The target was a protein annotated as Replication-relaxation, from Thomasclavelia; the sequence used may represent a single domain of it.

Target sequence: MGNHNRPKIDQDDIELMKKIGRHNFVDMIYVYRFYKVNCKKRTVNDRINQLANYNYLNVIKTFIPPEYTATQETVYKIISLGSRGIELMKNLGENIESNLGALKNASSYRMYHQAQVSTVCDQLELSFKESSSKYEVAQILNEKEAFLEEVSNMPDAIILFRPKSEYITNNREMYIVVFVELERSYASFKRVKSKMLGYENAIKDKVYVKKIGLPIIDQRVLFVSQTDGQFQTIKDKIVETDYDGIGVLMAKYSEVCNNPTDRIYINPKNNNNYKLLSNLENQ

The binder was a helical minibinder of 94 residues.

Starting sequence: MNIIELLEEILELGPENLPLEELKKEYKKEIENKIDVDYIVMDLILIIVYLLNYKEKRQEVIDFIYEILKEYGREDEIKDVDKYIELSLKEKEQ

Folding the sequences together gives this model.
């Protein structure tokens, strides 16, 4: 029997598979936020299941994470590209080779963590694009691409912001870097201190500037926490490091996902609220 | 059996029938395959939350986490793990 029952792939499906190919893993929350957003969840669920049944996607079931607030589900669903999805992306000329290794060594929490980073990054991209901010996301570097070898820091992602085209003067593109750290939950003070020293040295030596090769005028480290308890715990540890020479902002995951352009970002040194790209020179 | 197949089996069997010795065996194998210890500990914490109502089985998984941390010279992290487990269980009891 041929492929005559094969689903017709539309442009939304193609865009979803491109995003999954760049991120490795997304979850159903990501899908509801970024895929067929004007459709009912039941319609979206049926389509994802259909794409999975025809091997465009894989649906991986795992345990519900403790910080996940979805109410009625008994399992958590991670979405990755299936064999036909990979084939389709390659036929469309998408470069997904750098991400294929992640599929081989996945653990349940690693997939969950990457899915949350994917949502943070893409929500920031969408929200800044749609906002009155003078900045937009120019590029997102995933964990592998973001590795700062010289200081042994591995941000969960690097997000590059640039002025929107109507705000560029003299053809100078000036970039702001955001190092994303989605807290993995039980980090000891020793590990937080090591990470902060790495960022201090990376900023001092401009390691990320040479790696990225763009005119970067400012940087900050964004720590994202899942719960109030985790937020307060990591904030106390960050303050205790007595860091210097780094712009540090903290936010809760839900606030980044729902209100990313608002004053939701807390400077842990003074507890004031800022926008993500506020000038932090005086901290 | 790999970790994904094991997780599917655990979800099908339910928390009452969790195959704990097989779980320990497969996770030790994954550490030998150079999966980050942090990710392994977090997987086990997901299982601890799944065992919310099964205190003795939960404790066996907690003890396995301590064994891993001690083996890899990270015993100083046990207090942070304990706090995270406590917070995670509170979140699910609501």
């Amino acid at each position: 029997m041929g492929n005559h029952n094969r689903p017709k792939i539309d442009q939304d499906d193609i865009e979803l598979m491109k995003k999954i190919g760049r991120h490795n893993f997304v979850d159903m929350i990501y899908v509801y936020r970024f895929y067929k957003v004007n459709c009912k969840k039941r319609t979206v669920n049926d389509r994802i299941n259909q794409l999975a049944n025809y091997n465009y996607l894989n649906v991986i079931k795992t345990f519900i994470p403790p910080e996940y607030t979805a109410t009625q589900e008994t399992v958590y669903k991670i979405i990755s590209l299936g064999s036909r999805g990979i084939e389709l992306m390659k036929n469309l000329g998408e470069n997904i080779e750098s991400n294929l290794g992640a599929l081989k060594n996945a653990s349940s929490y690693r997939m969950y963590h990457q899915a949350q980073v994917s949502t943070v990054c893409d929500q920031l991209e969408l929200s800044f694009k749609e906002s009155s901010s003078k900045y937009e996301v120019a590029q997102i570097l995933n964990e592998k691409e973001a590795f700062l070898e010289e200081v042994s820091n591995m941000p969960d992602a690097i997000i590059l912001f640039r002025p929107k085209s109507e705000y560029i003067t003299n053809n100078r593109e000036m970039y702001i870097v955001v190092f994303v750290e989605l807290e993995r939950s039980y980090a000891s003070f020793k590990r937080v201190k090591s990470k902060m020293l790495g960022y201090e040295n990376a900023i001092k030596d401009k390691v990320y500037v040479k790696k990225i090769g763009l005119p970067i005028i400012d940087q900050r480290v964004l720590f994202v926490s899942q719960t109030d308890g985790q937020f307060q715990t990591i904030k106390d540890k960050i303050v205790e490091t007595d860091y210097d020479g780094i712009g540090v902002l903290m936010a809760k995951y839900s606030e980044v996902c729902n209100n990313p352009t608002d004053r939701i970002y807390i400077n842990p040194k003074n507890n004031n609220n800022y926008k993500l790209l506020s000038n932090l020179e005086n901290q | 059996m790999n970790i994904i197949e094991l997780l599917e089996e655990i979800l099908e069997l339910g928390p009452e029938n969790l195959p704990l010795e097989e779980l320990k065996k497969e996770y030790k194998k994954e550490i030998e395959n150079k999966i980050d210890v942090d990710y392994i500990v977090m997987d086990l914490i997901l299982i601890i939350v799944y065992l919310l109502n099964y205190k003795e089985k939960r404790q066996e998984v907690i003890d396995f986490i301590y064994e891993i941390l001690k083996e890899y010279g990270r015993e100083d992290e046990i207090k942070d793990v304990d706090k995270y487990i406590e917070l995670s269980l509170k979140e699910k009891e609501q």

The site comprised three main stretches of the target: a strand and loop from Ile60 to Tyr68, rich in nonpolar side chains; a loop and helix from Asn105 to His113; and a largely basic segment from Arg184 to Arg191. The starting design met this surface with helices 1, 3 and 5 and the loop preceding helix 3. All structures and outcomes were computed, and none was confirmed by experiment. Each variant was made from, and compared with, the best design up to that point, termed the current lead.

## Glu91Trp

Glu91, in helix 5 of the binder, only grazed target Pro66 and Thr227. The Glu91Trp variant was predicted to bind on par with the starting design, which remained the current lead. The indole rested against target Pro66, Glu67 and Thr227, suggesting that extra contact at this edge of the site was worth little.

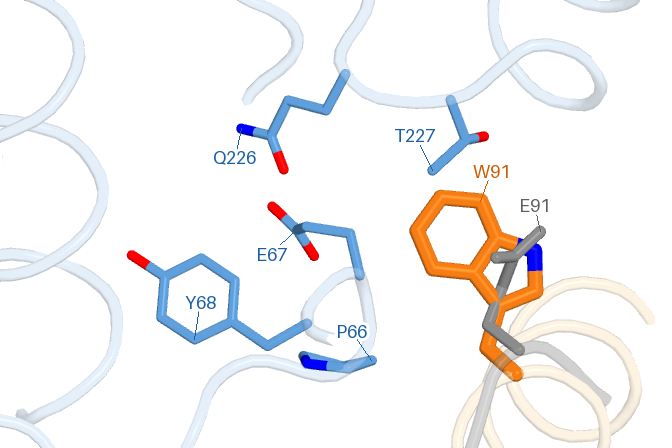
Glu91Trp near target Pro66, Glu67 and Thr227, with the old side chain in gray, the new one in orange and target residues in blue. In every panel, a dashed line is a polar contact in that particular model; the text goes by what most predictions agree on, which may be fewer bonds.

## Leu87Glu

One turn earlier in the same helix, Leu87 lay against target Gly229. Predicted affinity for the Leu87Glu variant stayed about the same, and it was not retained. The glutamate found no stable partner, although binder Glu77 and Tyr84 gained hydrogen bonds to target Tyr186 and Ser185, respectively. The leucine contact appeared dispensable.

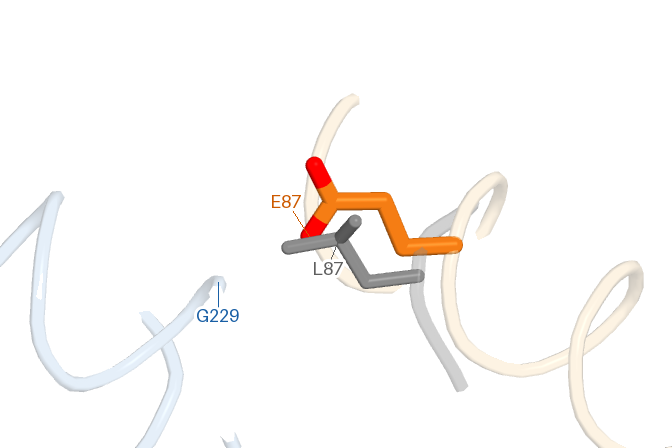
Leu87Glu beside target Gly229.

## Lys34Gly/Leu46Met

Binder Lys34, in a loop, had no persistent contact with the target, whereas Leu46 in helix 3 touched target Phe63, Pro65 and Tyr109. As far as modelled binding went, Lys34Gly/Leu46Met was beneficial, and the variant became the current lead.

Met46 kept the leucine's partners and also reached target Pro66 and Ser108, while binder Tyr39 gained a hydrogen bond to target His113. Gly34 remained out of contact. The longer, flexible methionine may have fitted this surface better, or glycine may have eased the loop's conformation; neither substitution was tested alone.

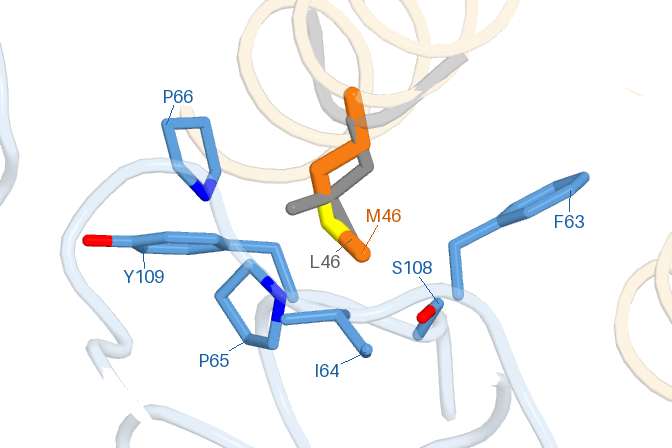
Leu46Met among target Phe63, Pro65, Pro66, Ser108 and Tyr109.

## Met42Val

Met42, in binder helix 3, contacted target Tyr109, Ser185 and Tyr186. With Met42Val, the binder was expected to hold about as tightly as the current lead, which was kept. Valine reached the same target residues, so the full length of methionine seemed unnecessary here.

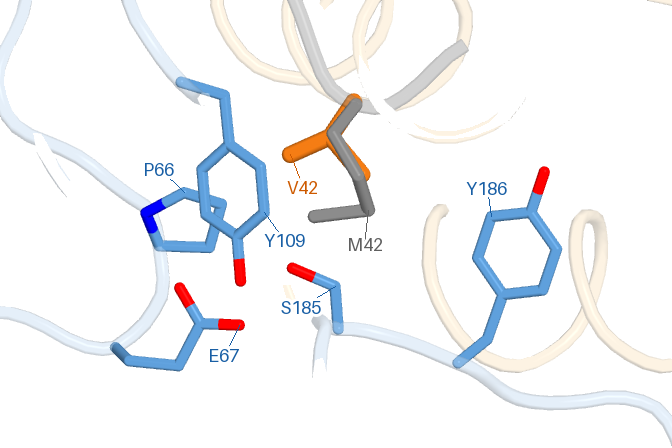
Met42Val with target Tyr109, Ser185 and Tyr186.

## Tyr50Arg

Further along helix 3, binder Tyr50 leaned on target Phe63. Predicted affinity was essentially unchanged by Tyr50Arg, and the substitution was not adopted. Arginine also lay against Phe63, its long side chain and flat guanidinium group plausibly standing in for the ring.

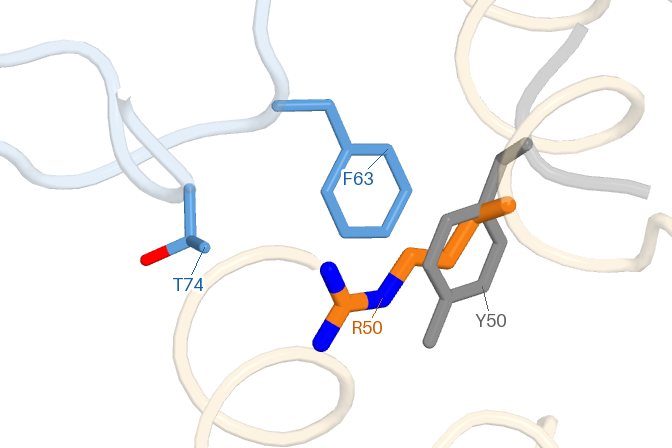
Tyr50Arg near target Phe63 and Thr74.

## Met42Leu

Met42Leu again replaced the binder methionine that touched target Tyr109, Ser185 and Tyr186. For computed binding the substitution was neutral, and the methionine stayed. Leucine preserved contact with both tyrosines and met target Arg184 in place of Ser185. Together with the valine result, this suggested a position tolerant of differently shaped hydrophobic side chains.

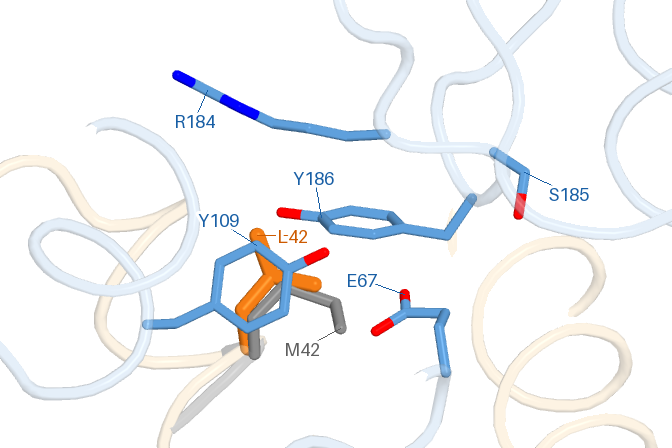
Met42Leu with target Tyr109, Arg184, Ser185 and Tyr186.

## Asp43Gln/Val81Met

Asp43, in binder helix 3, formed hydrogen bonds to target Ser107 and to the backbone of Ser108 and Tyr109, while Val81 in helix 5 touched target Tyr186. The Asp43Gln/Val81Met variant was predicted to bind far more loosely than the current lead and was discarded.

The binder could not be placed reliably, so no new contacts could be assigned. Disrupted hydrogen bonding at position 43 and crowding at position 81 were both plausible causes, which this variant could not separate.

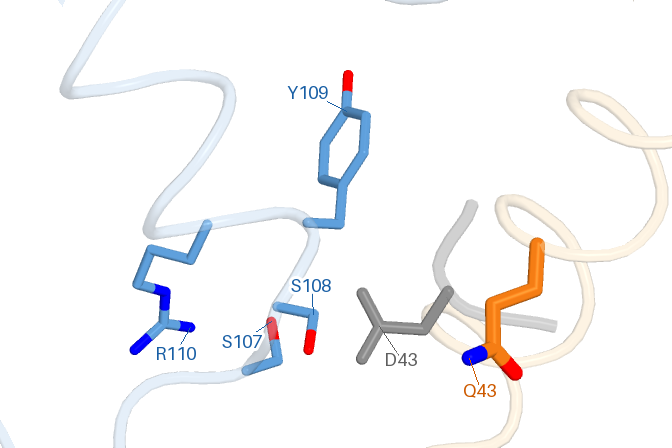
Asp43Gln with target Ser107, Ser108, Tyr109 and Arg110.

## Met46Phe/Tyr84Phe

Binder Met46 lay among target Phe63, Pro65, Pro66, Ser108 and Tyr109. Tyr84, in helix 5, touched target Pro66, Ser185 and Tyr186 and hydrogen-bonded to Glu67 and Ser185. Predicted affinity for Met46Phe/Tyr84Phe remained about level, and neither substitution was carried forward.

Phe46 contacted target Ile64, Pro65, Tyr68 and Tyr109. Phe84, lacking the hydroxyl, lost the hydrogen bonds and sat against target Ser185, Tyr186 and Gln230. Both changes may have been tolerated, or one may have offset the other.

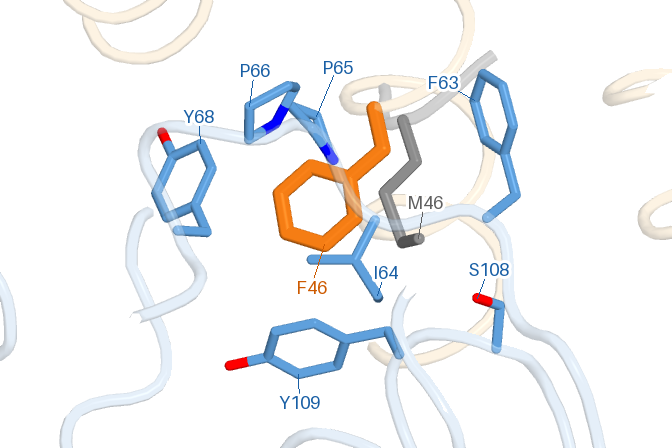
Met46Phe among target Phe63, Ile64, Pro65, Tyr68 and Tyr109.

## Arg74Ala

Arg74, in binder helix 5, sat close to the similarly charged target Arg191. In terms of predicted binding, Arg74Ala was beneficial, and it was incorporated into the current lead. Alanine made no lasting contact itself, but binder Glu77 now rested against Arg191, and binder Glu8 gained a hydrogen bond to the backbone of target Lys61. Relief of electrostatic repulsion was the likeliest explanation.

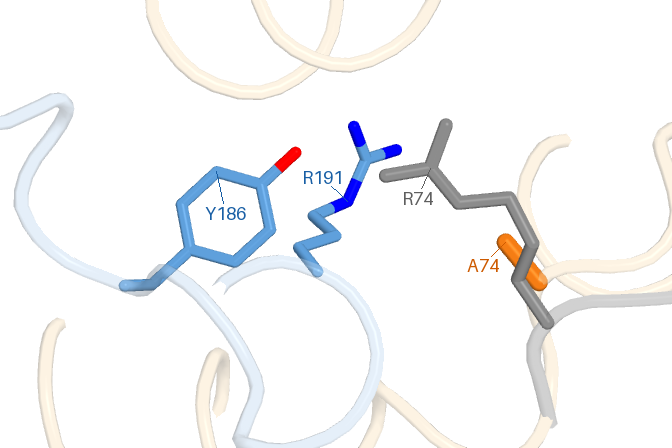
Arg74Ala near target Tyr186 and Arg191.

## Asp43Ala

Asp43Ala changed only the binder aspartate that bonded to target Ser107 and the backbone of Ser108 and Tyr109. This variant was expected to bind far more weakly than the current lead and was rejected. No dependable arrangement of the complex emerged.

Backbone amides at the start of a helix commonly accept a carboxylate as a cap, and Asp43 probably served the target helix in this way. Alanine cannot do so, and the longer, uncharged glutamine tried earlier would presumably do so poorly.

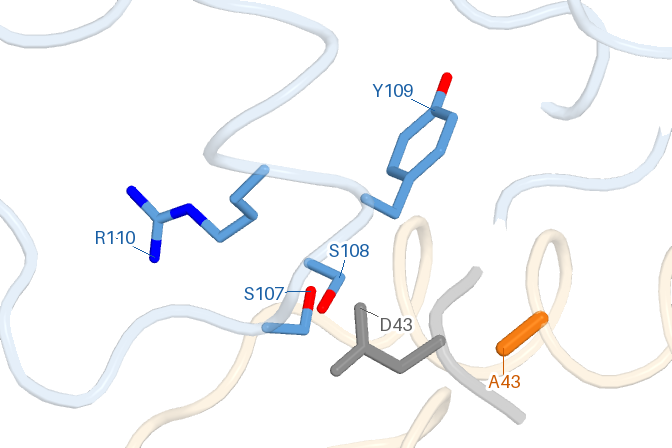
Asp43Ala with target Ser107, Ser108, Tyr109 and Arg110.

## Val49Ala

Val49, in binder helix 3, touched target Pro66. Predicted affinity for the Val49Ala variant fell sharply, and valine was retained. Alanine no longer reached the target, and distant interactions also disappeared, including the salt bridge from binder Asp38 to target Arg184. The penalty was large for so modest a contact, so valine may also have helped to seat the helix or support the binder's fold.

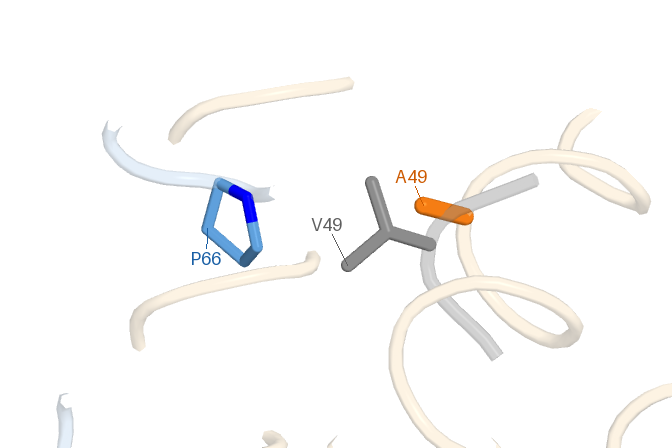
Val49Ala beside target Pro66.

## Leu6Ile/Tyr39Asp

Binder Leu6, in helix 1, had no regular target partner. Tyr39, in helix 3, lay against target Tyr109, Arg110, His113 and Arg184, hydrogen-bonding to His113 and Arg184. For modelled binding, Leu6Ile/Tyr39Asp was detrimental, and the pair was dropped.

Ile6 stayed out of contact. Asp39 touched target Arg110 and formed a salt bridge with Arg184, but binder Asp38 and Glu77 lost their bridges to target Arg184 and Arg191, respectively. The new charge pair probably did not repay the lost aromatic packing, although an effect of Leu6Ile could not be excluded.

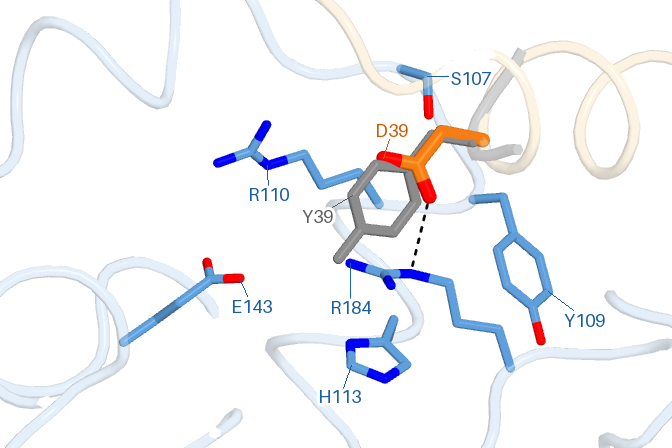
Tyr39Asp among target Tyr109, Arg110, His113 and Arg184.

## Val81Leu

Val81Leu altered the binder's helix 5 valine that rested on target Tyr186. The variant was predicted to bind much more loosely than the current lead and was set aside. Its position on the target was too uncertain for contacts to explain the result. Leucine and the earlier methionine are both larger than valine, which suggested limited room here and meant that the Asp43Gln/Val81Met result could not be assigned to position 43 alone.

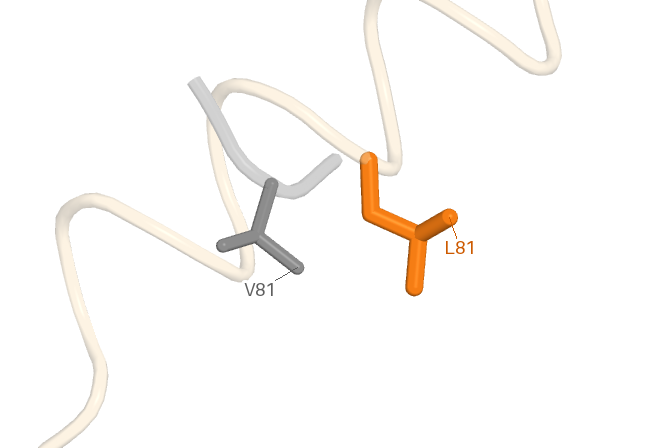
Val81Leu, with the previous binder superimposed on the new pose and no target residue near enough to be drawn.

## Leu7Asn

Leu7, in binder helix 1, contacted target Phe63. Predicted affinity for the Leu7Asn variant rose, making it the current lead. Asparagine maintained the Phe63 contact and added a hydrogen bond to target Ser108; elsewhere, binder Lys92 bonded to the backbone of target Tyr68. An amide of roughly leucine's size apparently suited this boundary between an aromatic ring and a polar residue.

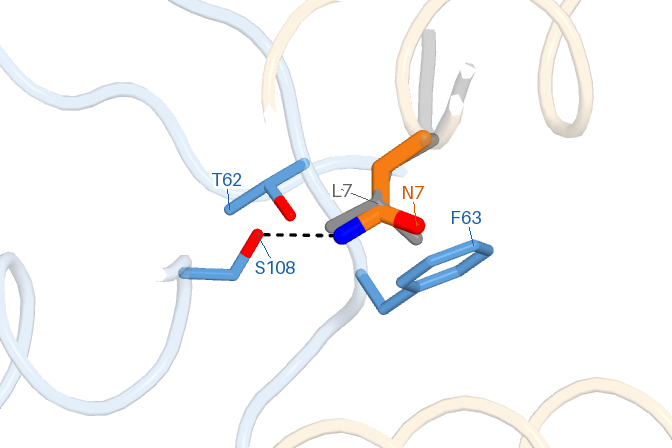
Leu7Asn with target Thr62, Phe63 and Ser108.

## Tyr84Lys

In the current lead, binder Tyr84 lay against target Pro66 and Ser185, with hydrogen bonds to Glu67 and Ser185. As far as computed binding went, Tyr84Lys was detrimental, and it was not kept. Lysine exchanged those partners for a salt bridge to target Glu183 and contact with Tyr186 and Gln230. Since phenylalanine had been tolerated, albeit alongside another substitution, the ring probably mattered more than its hydroxyl.

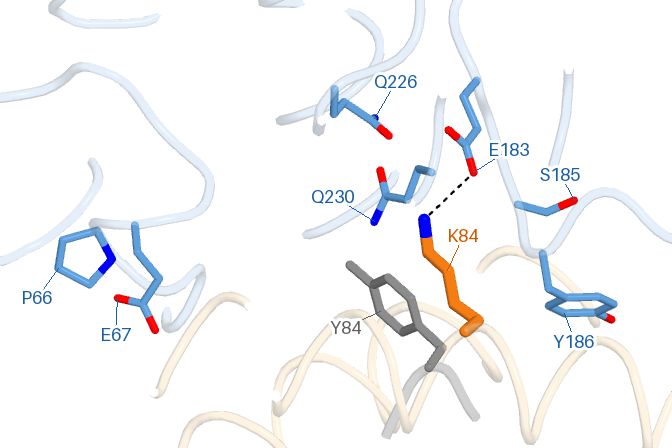
Tyr84Lys among target Pro66, Glu67, Glu183, Ser185, Tyr186 and Gln230.

## Tyr39Ile

Binder Tyr39 still spanned target Tyr109, Arg110, His113 and Arg184, with a hydrogen bond to Arg184. The Tyr39Ile variant was expected to bind far less tightly than the current lead, and tyrosine was retained. Isoleucine touched only target Arg110. Hydrophobicity alone thus seemed insufficient: like aspartate, isoleucine lacked the ring's reach, and it also offered Arg184 no polar partner.

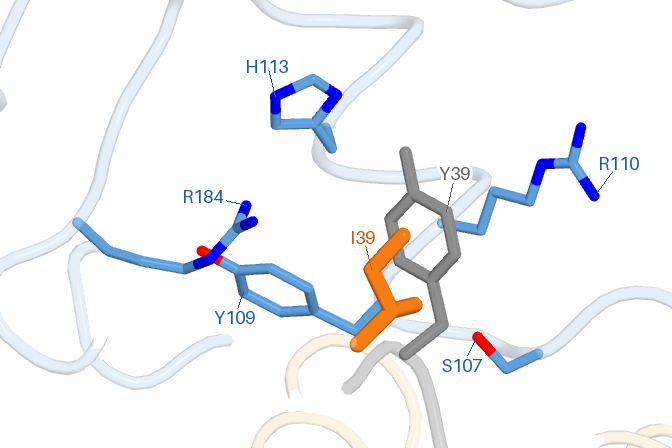
Tyr39Ile among target Tyr109, Arg110, His113 and Arg184.

## Ile3Tyr/Ile47Leu

Binder Ile3, in helix 1, touched target Ser107, and Ile47, in helix 3, touched target Phe63. Predicted affinity for Ile3Tyr/Ile47Leu dropped steeply, and the variant was rejected.

Tyr3 contacted target Ala106 and Ser107, and Leu47 still met Phe63, but the binder shifted as a whole. Its Ile4 left target Ser107 and Met111, and its Glu8 lost the hydrogen bond to target Lys61. Either the bulk of tyrosine or the altered branching of leucine could have caused the displacement.

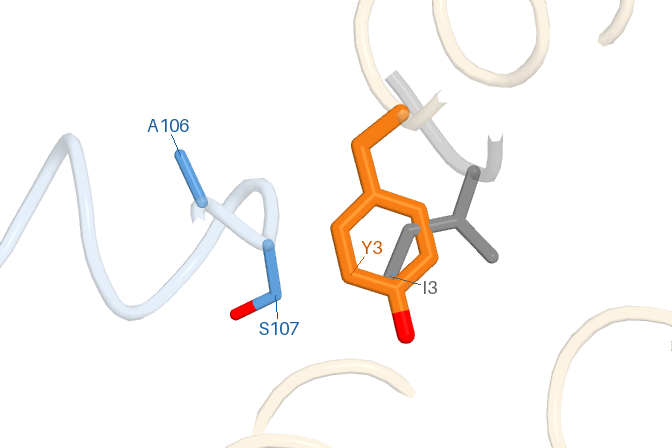
Ile3Tyr beside target Ala106 and Ser107.

## The final design and the target's preferences

The best design overall carried Leu7Asn/Lys34Gly/Leu46Met/Arg74Ala. It was predicted to bind far better than the starting design, and its interface was modelled with confidence.

Final sequence: MNIIELNEEILELGPENLPLEELKKEYKKEIENGIDVDYIVMDLIMIIVYLLNYKEKRQEVIDFIYEILKEYGAEDEIKDVDKYIELSLKEKEQ

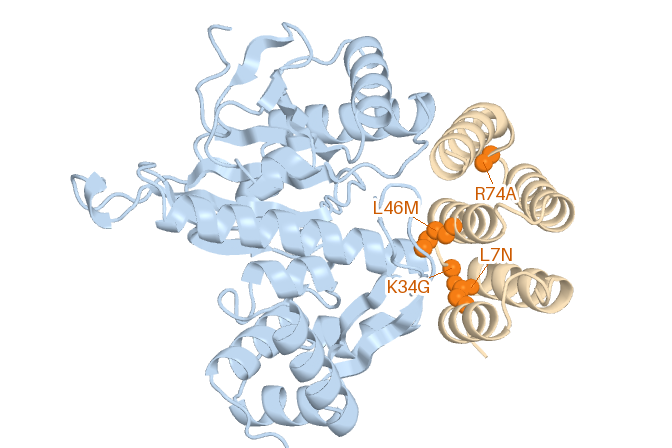
The final complex, with the target in pale blue, the binder in pale orange and side chains that differ from the start as orange spheres.

The predictions favored an interface built around binder helix 3, with an aspartate at position 43 bonding to target Ser107 and the adjoining backbone, and a tyrosine at 39 spanning target Tyr109, Arg110, His113 and Arg184. They also favored valine at binder positions 49 and 81, near target Pro66 and Tyr186 respectively, and an aromatic ring at 84. Around target Phe63, the preferred binder surface was mostly nonpolar, including Ile47 and Met46 (introduced together with Gly34), with Asn7 supplying a hydrogen bond to target Ser108. Opposite target Arg184 and Arg191, the best design kept acidic residues at 36 and 38 and a small neutral one at 74. Binder position 42 accepted several aliphatic side chains, and positions 50, 87 and 91 tolerated the substitutions tried.

The predictions argued against positive charge near target Arg191 and, in the binder, against removing the Asp43 carboxylate, shrinking Val49, enlarging Val81 or combining Ile3Tyr with Ile47Leu. They likewise disfavored giving up the rings at binder positions 39 and 84, even in exchange for a salt bridge.